Side-chain replacements in a minibinder against a hotdog fold thioesterase

The target is a hotdog fold thioesterase from Brachybacterium.

Target sequence: MTSTDPHETSADDQAAAALAAGALHGTLSETMGMRCVRLGPDGGEMTMPVEGNLQPAGLLHGGATIALAETIGSMAALLQARAVHGDEALAVGTSISATHHRSGRSGIVTAHCRALHLGRQVASYLVEVVDEQERLLSTIQVSTMLLPPRG

Starting binder: SESAEELARLAKRLFLQPIDRREAREALDFVVDALEEGRLSESEQEMAAGALFYLVRRIGKGEDPEFDATLEKLRRTKPAEVLAAAIREAERLR

A model of the two together, with the target as the first chain:
Amino acid sequence: MTSTDPHETSADDQAAAALAAGALHGTLSETMGMRCVRLGPDGGEMTMPVEGNLQPAGLLHGGATIALAETIGSMAALLQARAVHGDEALAVGTSISATHHRSGRSGIVTAHCRALHLGRQVASYLVEVVDEQERLLSTIQVSTMLLPPRG
Amino acid sequence: SESAEELARLAKRLFLQPIDRREAREALDFVVDALEEGRLSESEQEMAAGALFYLVRRIGKGEDPEFDATLEKLRRTKPAEVLAAAIREAERLR
């Protein structure tokens, strides 16, 4: 019996999140203060502060929210690609669509990423970004293509 | 710091690309050498924990005696609890 219940964080998910945190060192994600909390091929959780990510009116930048969603979706897709096609597999984003429902004002926002489809050639994810009161700020769909290794 | 940059490169490599057994041994050697020389802060050992958890689980027990020997050497360096715990859990899952 595996411990990969989608509502339970496994040792594998924690290790993947820690590895992702190291991989994000020196990247835009680190500059934006993103922290990966949980990561697997079926999604994960990632946080980001509002502070440092403001748009000119002093609210959370909608584009920063999209970057957060793309980051967690792309990382989950890479894990799916490697699970299906092996360690040399890649994942590339093909589209991202966002709807912003409410402005972020302060504190930490959380992206909850879950798989909508996990195939051999495509993976797609729904990302819901919430504030500290769990109010929905944005809904983002991230679509990816999974590329097998050459040879 | 220099150690943080090396650990980030390792994490990127492991996350983005496969590594072979020689590369895995070199990565473990780097961490052990750095621990023996007192060059890893606790936060840098947190960075190392994810990488080593992955490496230990990927290389099954007994599949690479040199890797296993270096892993024993790591335990003698008295790593921070975050790293020690990751190694114990990875070993349990081997």

All structures and outcomes described here are computed predictions, not laboratory measurements.

In the first step, the K12I + F15L + F53L mutant is predicted to bind less avidly than the starting binder, which serves as the baseline. Binder F15 ordinarily lies among target L19, A20, A23, L39, M75 and L78, a hydrophobic patch suited to a large ring. Binder K12 meets target A23 and hydrogen bonds to the backbone of target H25, while binder F53 covers target A11 and A15. The mutant cannot be placed reliably, and no single replacement can be blamed.

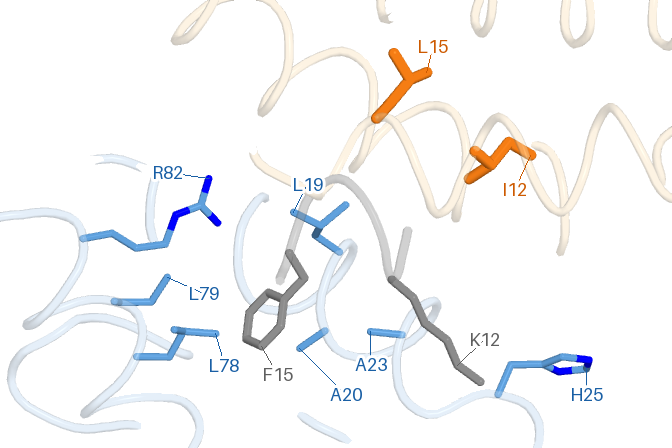
F15L and K12I on the baseline pose near target L19, A23, H25 and L78, with old side chains gray, new ones orange and target residues blue. Throughout, dashed lines are the polar contacts of just the one model drawn; some don't hold up in repeat predictions, and the text doesn't count them.

Q17Y + L93H is modelled as an affinity-neutral change and is not kept. Binder loop residue 17 only grazes target R82 as either glutamine or tyrosine, and residue 93, in the binder's helix 5, has no stable partner in either form.

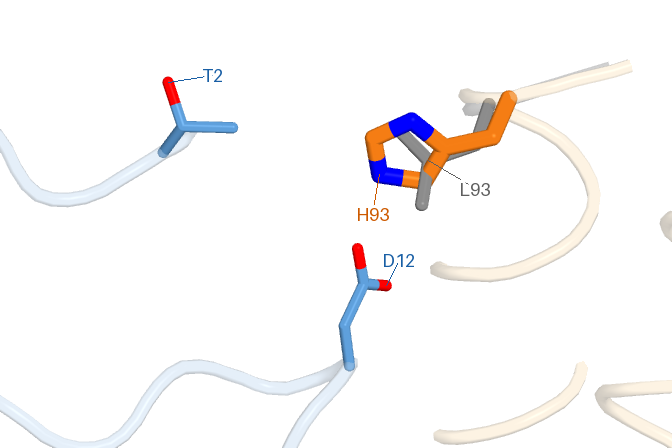
L93H, with the old binder overlaid on the new pose, beside target T2 and D12.

F15R, placed in the baseline, shifts predicted binding unfavorably. No dependable pose emerges, but this replacement isolates position 15 in the binder's helix 1. The likely cost is that a charged group is hard to bury among the target's leucines, alanines and methionine.

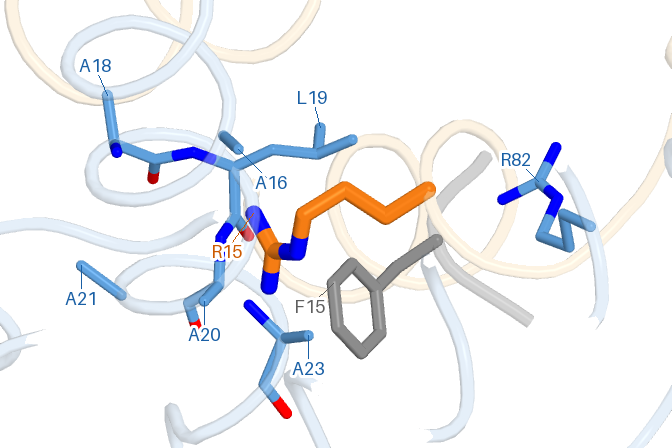
F15R on the baseline pose, with target L19, A20, A23 and R82.

With L14T introduced, computed affinity holds steady and the baseline stays. Threonine, like leucine, rests against target L19, and the hydrogen bond to target R82 survives, being made by the binder's backbone. This helix 1 position apparently does not need the full bulk of leucine.

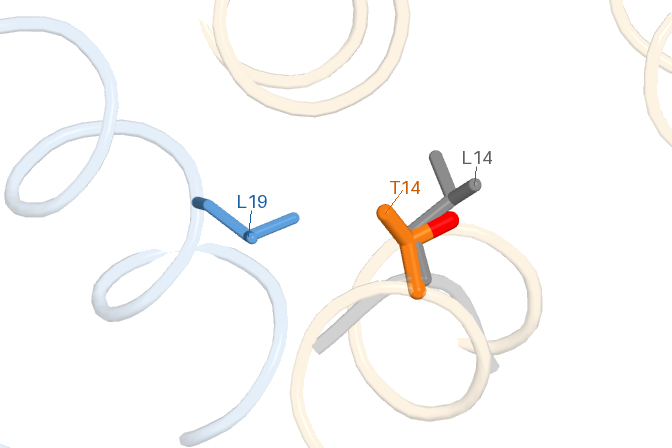
L14T beside target L19.

The L16V mutant is expected to bind much as the baseline does and is set aside. Both side chains merely skim target L78 and R82 from helix 1, so shortening the leucine probably gives up little.

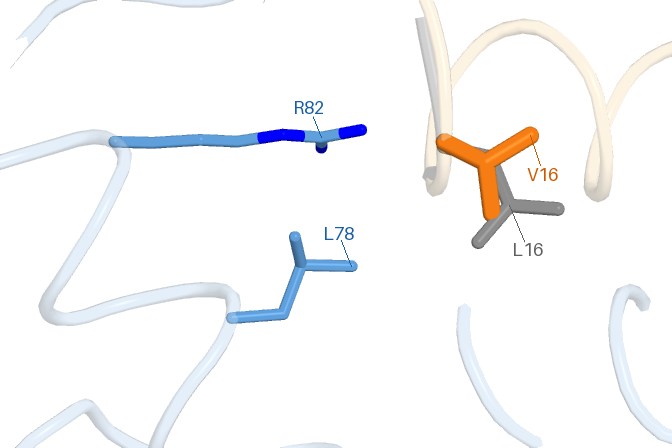
L16V with target L78 and R82.

A11F + K12Q is predicted to be an affinity-reducing change, and its bound arrangement is uncertain. In the baseline, binder A11 sits against target G22, a close approach that may leave no room for a ring. Glutamine might also fail to reproduce the hydrogen bond from binder K12 to the target backbone. The step does not separate these possibilities.

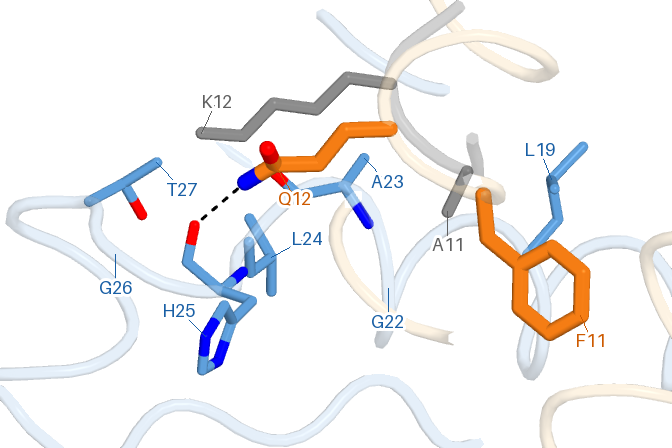
A11F and K12Q near target L19, G22, A23 and H25.

L14V + F53L + E81D shifts modelled binding unfavorably and yields no trustworthy pose. It shrinks the binder side chain on target L19 and removes the ring over target A11 and A15, whereas binder E81, in helix 5, has no lasting contact to lose. F53L has now appeared in two weaker variants, which hints that the ring matters, although it has company both times.

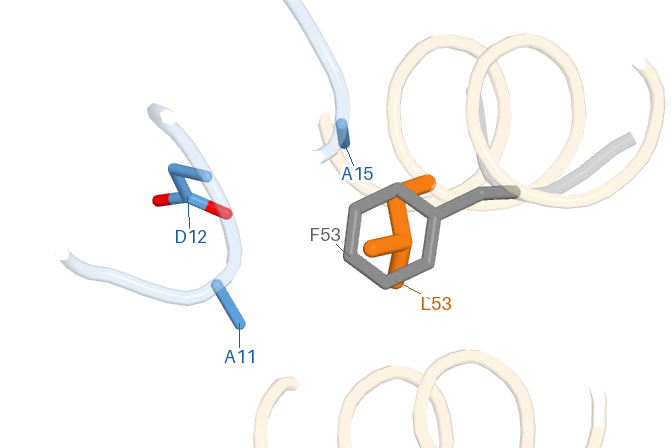
F53L facing target A11, D12 and A15.

With A8G + P18S, predicted affinity is about unchanged, and neither replacement is retained. Glycine gives up the packing of binder A8 on target H25 and only brushes target G22 and H25. In the binder's loop, serine leans on target E88 as proline does. Neither the methyl group nor the proline ring seems essential in this setting.

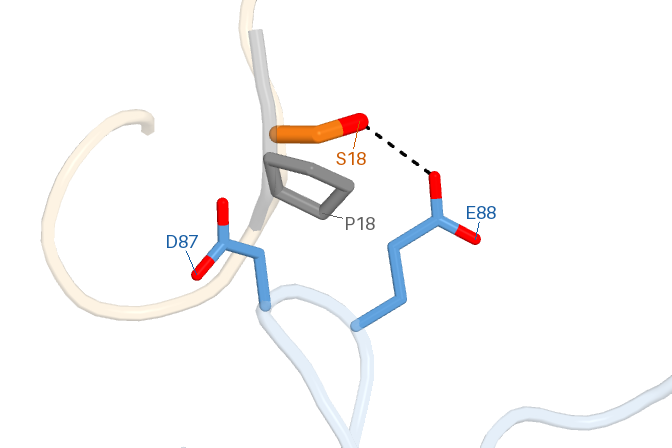
P18S beside target D87 and E88.

The G50F + A51W mutant is expected to bind less avidly than the baseline. Both positions lie in the binder's helix 3, where G50 lightly touches target A15, A18 and L19, and A51 just reaches that same leucine. The mutant has no reliable placement, plausibly because two large aromatic groups cannot fit between closely spaced helices.

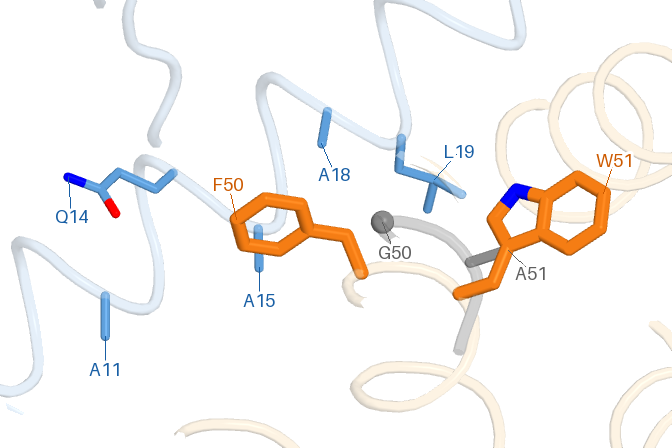
G50F and A51W opposite target A15, A18 and L19.

E46A is computed to be a strongly affinity-enhancing change, and it enters the baseline. The glutamate, in helix 3, has no persistent target contact, and the alanine only grazes target A18. Meanwhile, binder L14 loses its backbone hydrogen bond to target R82, and binder E89 leaves target A11. These contacts do not explain so large a gain. One possibility is that removing a carboxylate lets the helix settle more easily against a nonpolar surface.

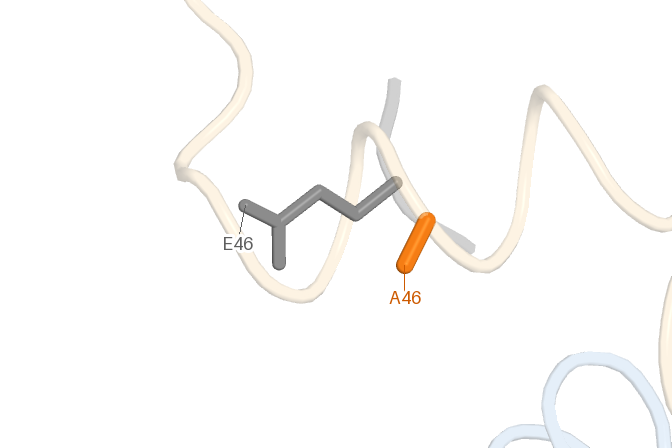
E46A on the binder, with no target residue near enough to draw.

P18S + M47L + R57A, placed in the new baseline, shifts predicted binding sharply for the worse, leaving no credible pose. In that baseline, binder P18 rests on target D87 and E88, binder M47 lies on target A21 and G22, and binder R57 forms a salt bridge with target D12. Alanine cannot make that bridge, and branched leucine may fit less well than flexible methionine. The earlier tolerance of P18S points toward these two, though it comes from a different background.

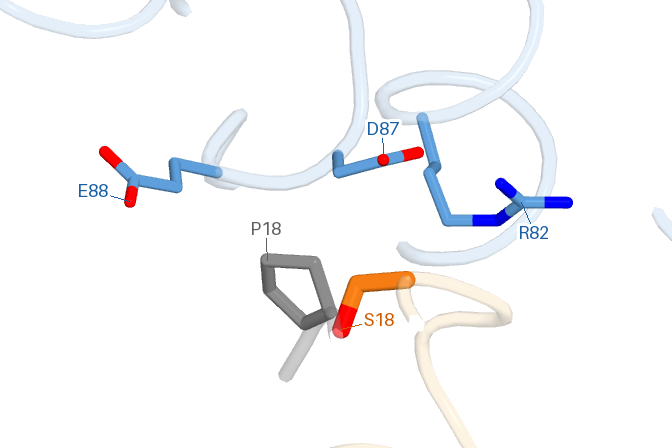
P18S with target R82, D87 and E88.

With A11G + L14M + F15L introduced, modelled affinity falls steeply. All three original helix 1 residues press on target L19, and binder F15 also engages the wider hydrophobic patch. The variant cannot be positioned with confidence. Thinning this cluster is a reasonable explanation, and glycine may loosen the helix too, but the individual shares are unknown.

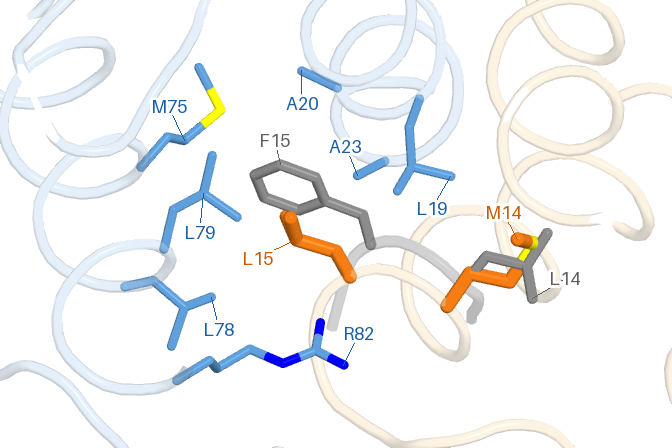
L14M and F15L among target L19, A20, A23, M75 and L78.

The A8I + F53Y mutant is predicted to bind more avidly and becomes the baseline. Where binder A8 scarcely reaches target G22, the larger isoleucine packs against target H25. Tyrosine preserves the ring's contacts with target A11, D12 and A15 and adds a hydrogen bond to that aspartate, a natural partner for its hydroxyl. Binder R57 loses its salt bridge to target D12 in this model. Either replacement, or both, could supply the net gain.

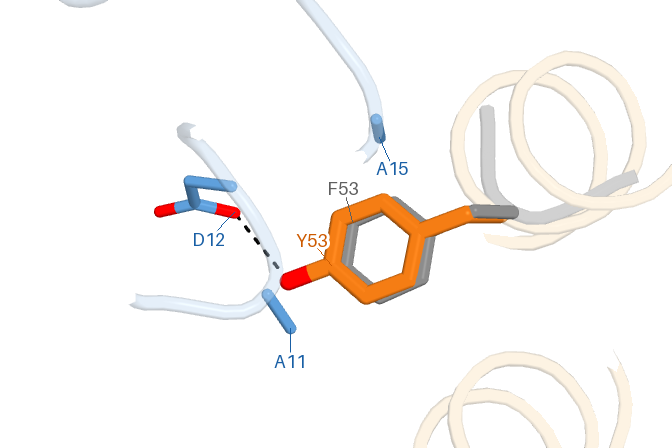
F53Y against target A11, D12 and A15.

K12R + Q17H + R58K is modelled as an affinity-enhancing change, and all three replacements are carried forward. Binder R12 keeps the contact with target A23 and hydrogen bonds to the backbone of target G22 and H25, as suits a guanidinium group with several donors. Binder K58 forms a salt bridge with target D87, where R58 in the preceding baseline has no steady partner. Binder H17, like the glutamine, only brushes target R82. The new polar contacts are the likelier contributors, though none is tested alone.

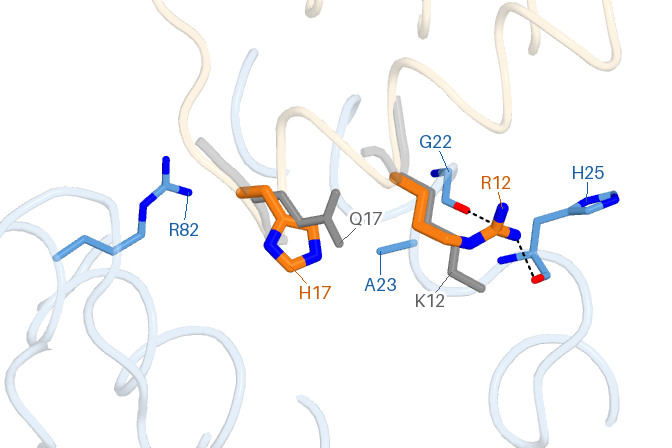
K12R and Q17H with target G22, A23, H25 and R82.

A90T shifts computed binding unfavorably and is dropped. Neither residue at this helix 5 position makes a sustained target contact, yet the bridge from binder K58 to target D87 disappears. The effect seems indirect, perhaps because a beta-branched side chain disturbs the binder's own packing.

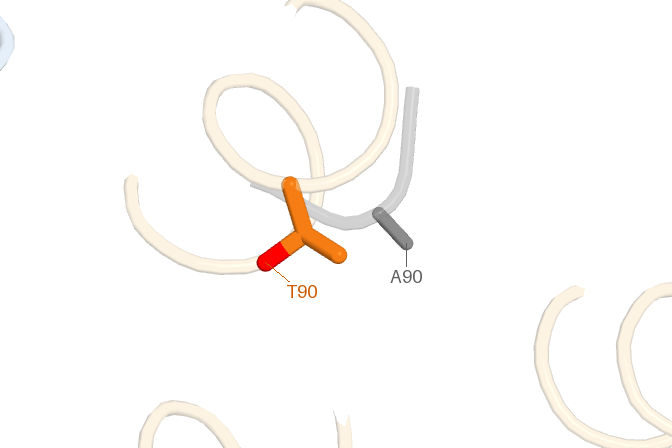
A90T, with the old binder overlaid on the new pose and no target residue close enough to show.

With G50A introduced, predicted affinity falls, so glycine stays. The added methyl meets target A15 and L19, and hydrogen bonds appear from binder R12 to the backbone of target A23 and from the backbone of binder L14 to target R82. Binder Y54, however, loses its packing on target L19. Together with G50F + A51W, this suggests that bulk at position 50 interferes with the seating of helix 3, even when it creates contacts.

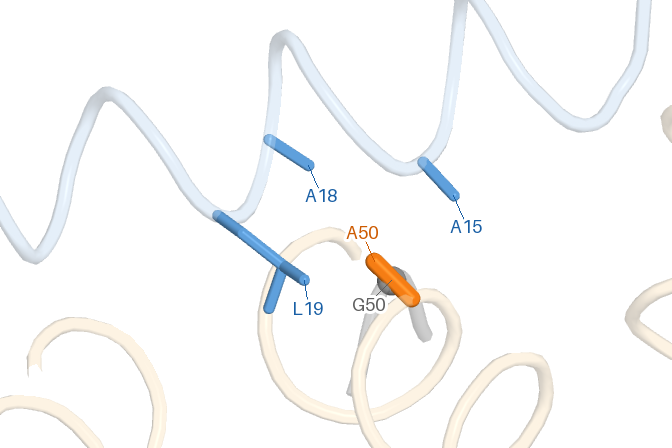
G50A facing target A15, A18 and L19.

The best design carries A8I + K12R + Q17H + E46A + F53Y + R58K. Its interface is confidently modelled, and it is predicted to bind far better than the starting binder.

Final binder: SESAEELIRLARRLFLHPIDRREAREALDFVVDALEEGRLSESEQAMAAGALYYLVRKIGKGEDPEFDATLEKLRRTKPAEVLAAAIREAERLR

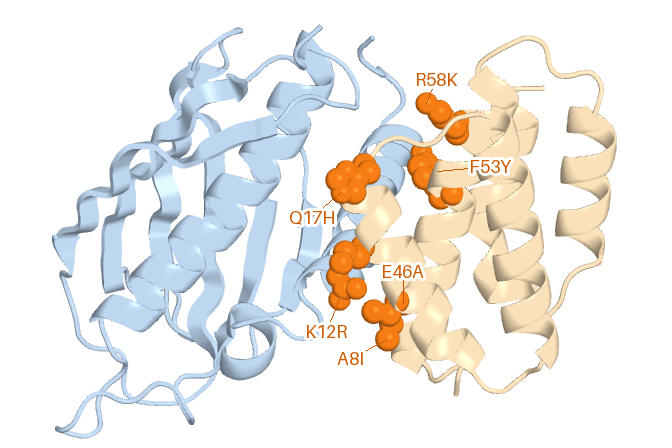
The whole final complex, with the target pale blue, the binder pale orange and the side chains that differ from the start as orange spheres.

Against this target, the predictions favor a hydrophobic center in which binder A11, L14, F15 and Y54 surround target L19. Phenylalanine is preferred at binder position 15, where it reaches target L39, M75 and L78, while position 14 tolerates threonine. Helix 3 fares best with alanine in place of glutamate at 46 and glycine at 50, with M47 lying on target A21 and G22. Around this center, the favored combinations put isoleucine at 8 against target H25, arginine at 12 along the target backbone, and tyrosine at 53 within hydrogen-bonding reach of target D12. Positive side chains complement the acidic rim: in the final complex, binder R57, K58 and R92 pair with target D12, D87 and E8, respectively. The models argue against a charge at binder position 15, added bulk at 50, threonine at 90, and combinations that trim the hydrophobic center or crowd it with large rings.